Designing a minibinder against a ferredoxin domain

The starting design is a helical minibinder: SDYEEQEKILKKILEKNPDSQQLRAFVNAFIYIAKEIEKGDPDDDSEAEIAWLYQFVIQNFAS

Its target is a (2Fe-2S) ferredoxin domain-containing protein from Bdellovibrionales: MKTYNTPWSTGSIFICSKCGGSFDNPEMAEKLKTELRIHLKDQDGNKKIRVMVSGCLNVCIDNEQAVVYQPVSGVTETFTIGSNLEENIQEMKGILGKKLESV

Computed backbone of the complex, before any changes:
């Protein structure tokens, strides 16, 4: 049996690249990725959680931004956040903070 | 070139497991990042990300 080490020790975030088109912010996913990676680096979390942009996640809810969190071990979490960039940044910072508090 | 062949493999695996949200997120992230690399617009770690995504899917879903 071959074991494989995950390069990020807590988990991965996948942000849907298509949701922003539905609420007139097509760059939402890339802007979120950039800001959250900066935040994580400032919190020494950049080796713990990796933020990535993904294609369509098949979560199509009007005026909502789809996000998937994949912990290193445990159940995949699918959720949505709003359509306002600044509010989404603050909400995601809170979510990431809670994930980083896990032992 | 290598990404095109890897993408075909990943899409076949996803077709056999169409209800897996985990698999969908990984495969679609692979496709997105491969397109960014092909455009000449990768992030600093894009090649590491795409390699990890592919290996994870193969090791966990290709049985």
């Amino acid at each position: 049996m071959k074991t494989y080490n995950t390069p990020w020790s807590t988990g991965s975030i996948f942000i849907c690249s298509k949701c922003g088109g539905s609420f007139d912010n097509p760059e939402m996913a890339e802007k979120l990725k950039t800001e959250l990676r900066i935040h994580l680096k400032d919190q020494d979390g950049n080796k713990k959680i990796r933020v990535m942009v993904s294609g369509c996640l098949n979560v199509c809810i009007d005026n909502e931004q789809a996000v998937v969190y994949q912990p290193v071990s445990g159940v995949t979490e699918t959720f949505t956040i709003g359509s306002n960039l600044e509010e989404n940044i603050q909400e995601m910072k809170g979510i990431l903070g809670k994930k980083l508090e896990s032992v | 070139s290598d990404y095109e062949e890897q993408e075909k493999i990943l899409k076949k695996i996803l077709e056999k497991n169409p209800d897996s949200q985990q698999l969908r997120a990984f495969v679609n992230a692979f496709i997105y990042i491969a397109k960014e690399i092909e455009k000449g617009d990768p992030d600093d770690d894009s090649e590491a990300e795409i390699a990890w995504l592919y290996q994870f899917v193969i090791q966990n879903f290709a049985s």

The binder's second helix lies across the target's Phe14 and its Ser54 to Asn58 stretch. The third helix and preceding loop meet the target's Tyr4 to Trp8 segment and its basic Lys33, Arg37 and Arg50. All structures and outcomes here are computed, and no binding has been measured. Each round edits the incumbent, the best design so far. Edited residues belong to the binder, and the partners they contact belong to the target.

Round 1. Imagine the starting design with glutamate in place of Gln22 and tyrosine in place of Arg24. How would its affinity compare? Result: Lower, by prediction. Tyr24 keeps arginine's packing on Leu57 and Asn58 and adds Cys56, but Glu22 loses the hydrogen bond to Gln70. Either edit could be responsible.

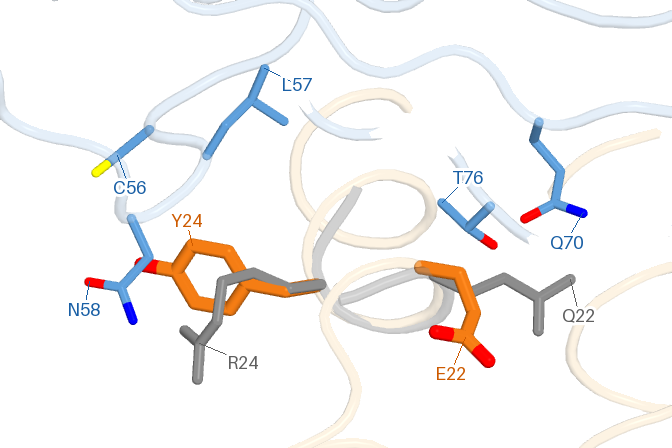
Tyr24 and Glu22 near Cys56, Leu57, Asn58, Gln70 and Thr76, with old side chains gray, new ones orange and target residues blue. These views use one predicted model apiece and draw its polar contacts as dashes; the description keeps to bonds found in a majority of the models.

Round 2. With methionine in place of Gln21, histidine in place of Phe26 and aspartate in place of Glu49, is the binder a weaker or stronger partner? Result: Stronger, the prediction suggests. Met21 trades a hydrogen bond to the Leu57 backbone for packing on Leu57, Val68 and Thr76, a largely nonpolar patch that plausibly suits it. His26 keeps the contacts with Phe14 and Gln70, and the shorter Asp49 still forms salt bridges with Arg37 and Arg50. The credit cannot be divided, and all three edits carry forward.

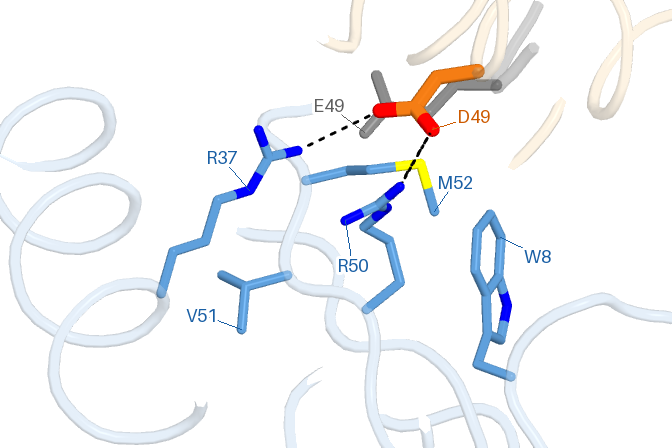
Aspartate in place of Glu49, with the target's Trp8, Arg37, Arg50 and Met52.

Round 3. Might lysine in place of Arg24 and phenylalanine in place of Leu53 make for poorer binding? Result: Yes, poorer binding is expected. Lys24 keeps arginine's partners, and Phe53 reaches Trp8 and Phe14 as well as Met52. Although the binder's Asp49 slips off Met52, the contacts offer no clear explanation.

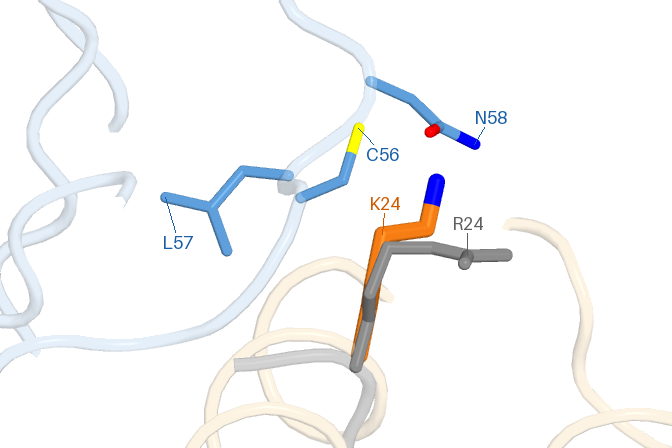
Lysine in place of Arg24, with the target's Cys56, Leu57 and Asn58.

Round 4. Is a variant with glycine in place of Arg24 and glutamine in place of Asp43 a stronger binder than the incumbent? Result: No, it is predicted to be far weaker. Glycine has no side chain to lay on Leu57 and Asn58, and neutral Gln43 rests on Lys33 without aspartate's salt bridges to Lys33 and Arg37. Both losses may matter.

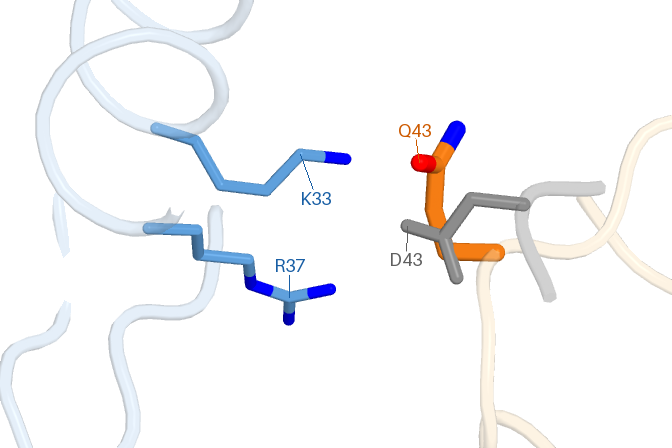
Glutamine in place of Asp43, with the target's Lys33 and Arg37.

Round 5. Judge histidine in place of Arg24, methionine in place of Glu36 and arginine in place of Gln59: does binding drop? Result: No, predicted binding holds steady, and the incumbent stays. His24 keeps Leu57 and exchanges Asn58 for a hydrogen bond to the Cys56 backbone. Met36 removes a negative charge near Glu30, while Arg59 loses contact with Tyr4. Gains and losses may cancel.

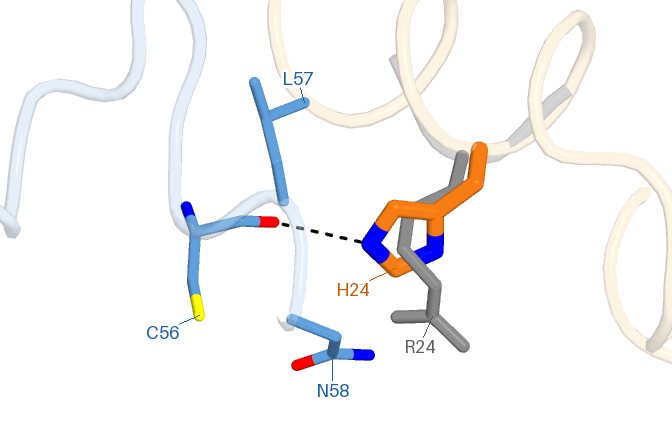
Histidine in place of Arg24, with the target's Cys56, Leu57 and Asn58.

Round 6. Imagine the incumbent changed only by phenylalanine in place of Trp52. How would its affinity compare? Result: Higher in the model, and the edit is kept. Both rings pack on Thr6, Pro7 and Trp8, but the binder's Gln22 now hydrogen-bonds to Tyr4 and Gln70. The smaller ring may let the target's N-terminal segment settle more snugly.

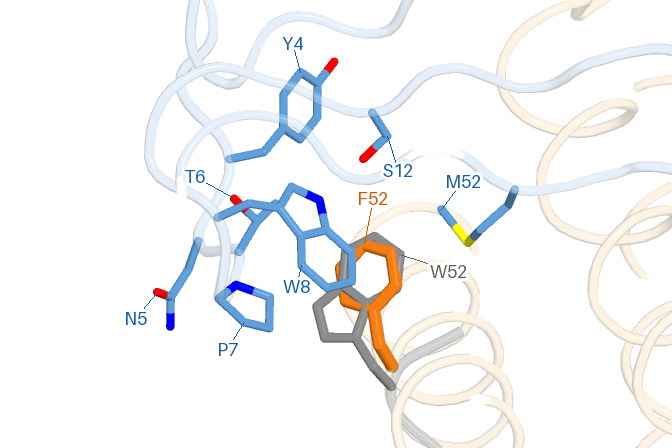
Phenylalanine in place of Trp52, with the target's Tyr4 to Trp8, Ser12 and Met52.

Round 7. Does asparagine in place of Leu53 make a weaker or stronger partner? Result: Weaker, it appears from the prediction. Leucine packs on Phe14 and Met52, which asparagine only grazes. A polar amide is probably a poorer match for these greasy side chains.

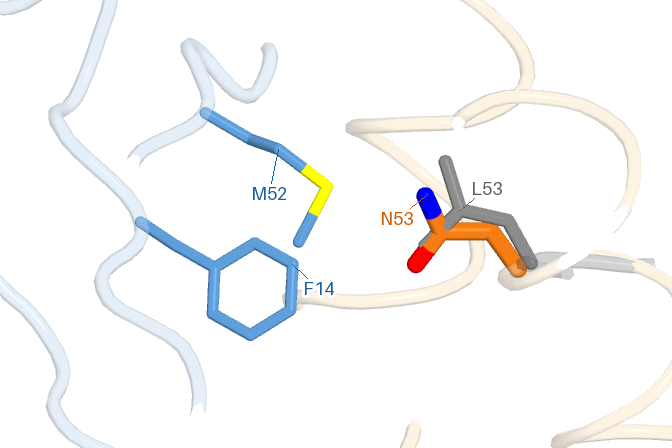
Asparagine in place of Leu53, with the target's Phe14 and Met52.

Round 8. Might glutamine in place of Arg24 and isoleucine in place of Leu53 impair binding? Result: Yes, much poorer binding is expected. Gln24 hydrogen-bonds to Asn58 but gives up packing on Leu57, and Ile53 keeps Met52 but loses Phe14. The binder's Gln22 and Asn60 also leave Tyr4. Thinner coverage of nonpolar surface is a plausible cause.

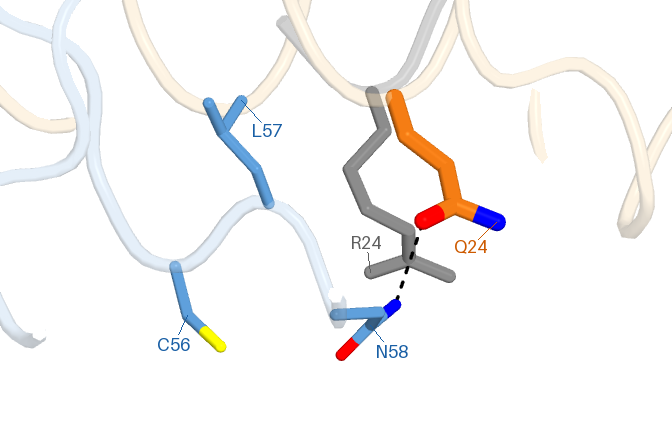
Glutamine in place of Arg24, with the target's Cys56, Leu57 and Asn58.

Round 9. Is the variant with serine in place of Asn28 a stronger binder than the incumbent? Result: No, it is modelled as weaker. The backbone-to-backbone hydrogen bond with Gly55 survives, while the side chain's bond moves from the backbone of Cys56 to that of Gly55. The binder's Gln22 loses its hold on Tyr4, which may contribute.

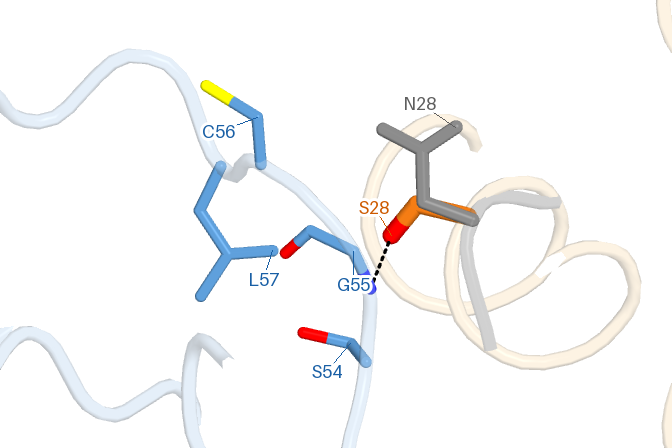
Serine in place of Asn28, with the target's Ser54 to Leu57.

Round 10. Judge arginine in place of Lys11 and glycine in place of Asp45: does binding drop? Result: Yes, predicted binding drops. Position 11 has no lasting target contact with either residue. Gly45 forfeits the salt bridges to Arg37 and Arg50, making the missing carboxylate the likelier cause.

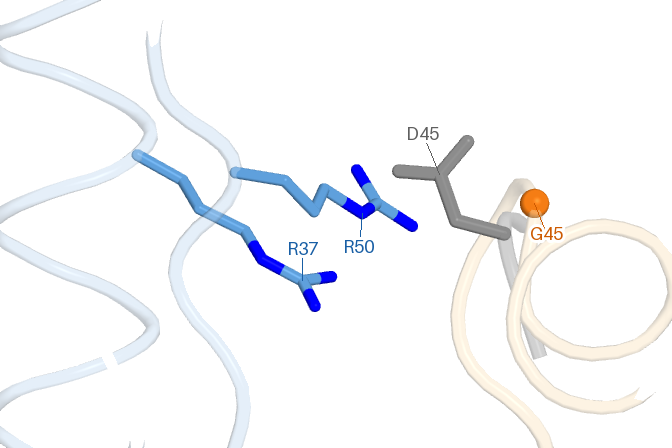
Glycine in place of Asp45, with the target's Arg37 and Arg50.

Round 11. Imagine tyrosine in place of Asp45 and arginine in place of Asn60. How would affinity compare with the incumbent's? Result: Far lower, by prediction. Tyr45 packs on Lys33 and hydrogen-bonds to the Val53 backbone, but abandons both arginine salt bridges. Arg60 leaves Tyr4, and the binder's Asp43 loses its bridge to Lys33. The new contacts seem a poor substitute for paired charges.

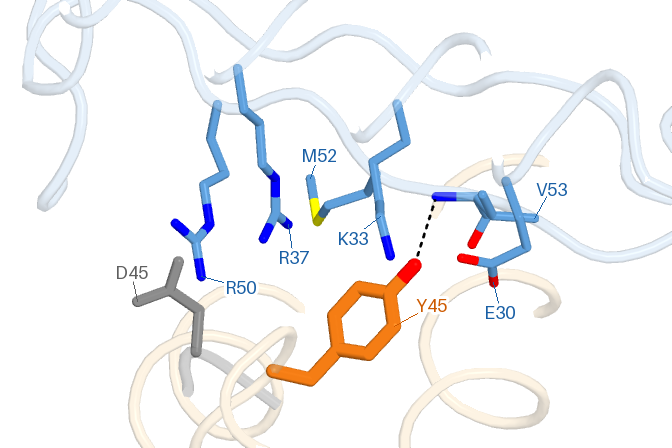
Tyrosine in place of Asp45, with the target's Lys33, Arg37, Arg50 and Val53.

Round 12. With serine in place of Asn28 and glutamate in place of Ala48, is the binder a weaker or stronger partner? Result: Stronger, the model suggests, and both edits carry forward. Ser28 bonds to Gly55 as in round 9. Glu48 forms a salt bridge with Arg50, where alanine had no steady contact. Since serine alone was a setback, the gain points to glutamate, at least in serine's company.

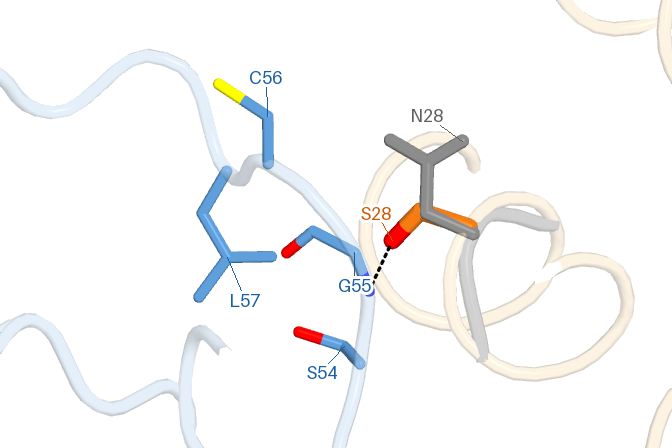
Serine in place of Asn28, with the target's Ser54, Gly55, Cys56 and Leu57.

Round 13. Might glutamate in place of Gln6, arginine in place of Ala51 and asparagine in place of Leu53 weaken binding? Result: No, similar binding is expected, and the incumbent stays. Position 6 remains out of contact, Arg51 only brushes Tyr4, and Asn53 again loosens the packing on Phe14 and Met52. The binder's Glu48 gains contact with Pro7 and Trp8, perhaps offsetting the cost seen in round 7.

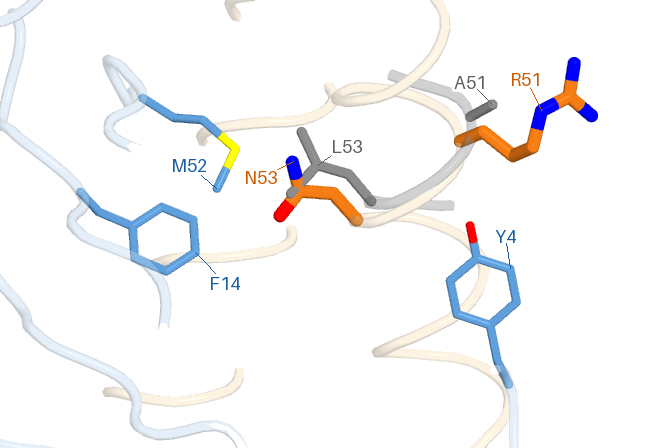
Asn53 and Arg51 in place of leucine and alanine, with the target's Tyr4, Phe14 and Met52.

Round 14. Is a variant with arginine in place of His26, isoleucine in place of Glu48 and alanine in place of Phe52 stronger than the incumbent? Result: No, it is predicted to be far weaker. The model cannot place it reliably, so its contacts are unknown. The edits remove rings that lay against Phe14 and Trp8 and an acid paired with Arg50, and any of these could matter.

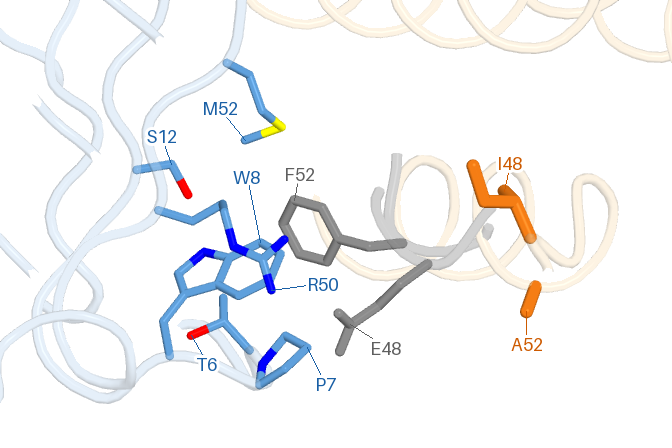
Ala52 and Ile48 in place of phenylalanine and glutamate, laid onto the earlier design's pose near the target's Pro7, Trp8 and Arg50.

Round 15. Judge arginine in place of Lys16 and histidine in place of Gln59: does binding drop? Result: Yes, it drops in the model. Neither original residue has a steady contact, nor does Arg16. His59 packs on Tyr4 while the binder's Gln22 and Asn60 lose it, so histidine may displace more useful partners.

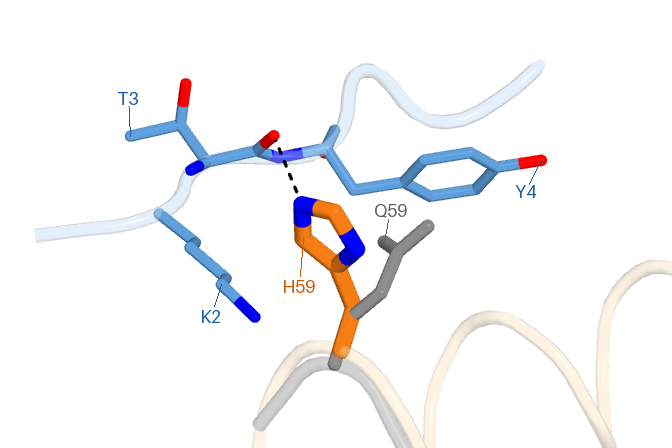
Histidine in place of Gln59, with the target's Lys2, Thr3 and Tyr4.

Round 16. Imagine tyrosine in place of both Arg24 and His26, and leucine in place of Tyr32. How would affinity compare? Result: Predicted affinity is much lower. Tyr24 shifts from Leu57 and Asn58 to Cys56, while Tyr26 keeps histidine's partners. Leu32 retains Val53 and Ser54 but loses Ser17 and, lacking a hydroxyl, the hydrogen bond to Glu30. No single edit can be blamed.

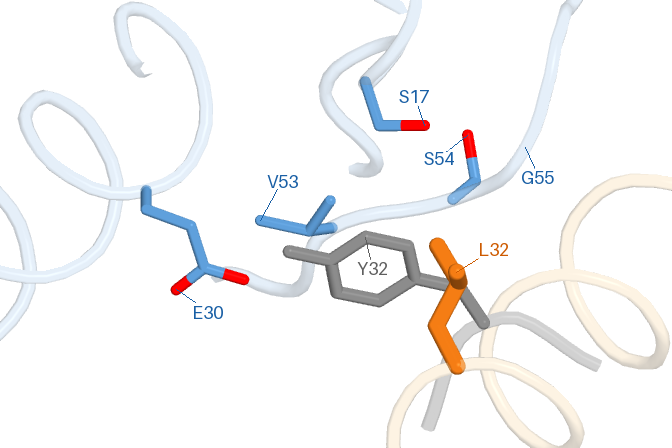
Leucine in place of Tyr32, with the target's Ser17, Glu30, Val53 and Ser54.

Round 17. With isoleucine in place of Gln22, histidine in place of Ser28 and leucine in place of Phe52, is the binder a weaker or stronger partner? Result: Far weaker, the prediction indicates. Ile22 cannot form glutamine's hydrogen bonds to Tyr4 and Gln70, and Leu52 keeps Pro7 and Trp8 but loses Thr6. His28 moves its side-chain bond from Gly55 to Cys56. A looser grip on the target's N-terminal segment may contribute.

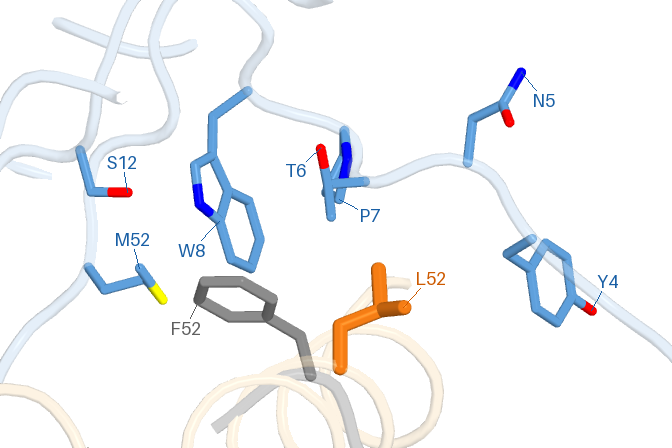
Leucine in place of Phe52, with the target's Thr6, Pro7 and Trp8.

The best design is that of round 12, with a confidently modelled interface and far better predicted binding than the start. It carries Met21, His26, Ser28, Glu48, Asp49 and Phe52: SDYEEQEKILKKILEKNPDSMQLRAHVSAFIYIAKEIEKGDPDDDSEEDIAFLYQFVIQNFAS

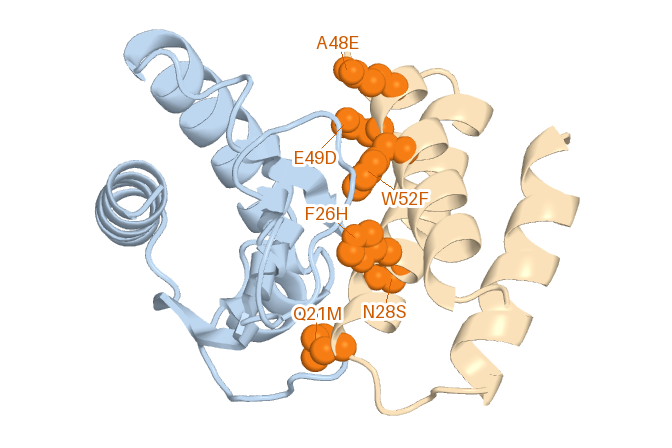
The final complex, with the target pale blue, the binder pale orange and side chains that differ from the start as orange spheres.

The predictions favor acidic side chains at binder positions 43, 45, 48 and 49, facing the target's Lys33, Arg37 and Arg50. They prefer phenylalanine to tryptophan at 52, against the target's Thr6 to Trp8, and favor leucine at 53, on the target's Phe14 and Met52, although asparagine is tolerated in one combination.

Along the binder's second helix, the favored design has Met21 on a nonpolar patch, Gln22 bonding to the target's Tyr4 and Gln70, Arg24 over the target's Leu57, His26 on the target's Phe14, and Tyr32 bonding to the target's Glu30. Evidence for these comes only from combined edits. Histidine may also serve at 24, and Ser28 is supported only alongside Glu48.

The predictions argue against neutralizing the binder's acids facing the basic patch, removing the ring at 52, or trading established hydrogen bonds and salt bridges for extra packing.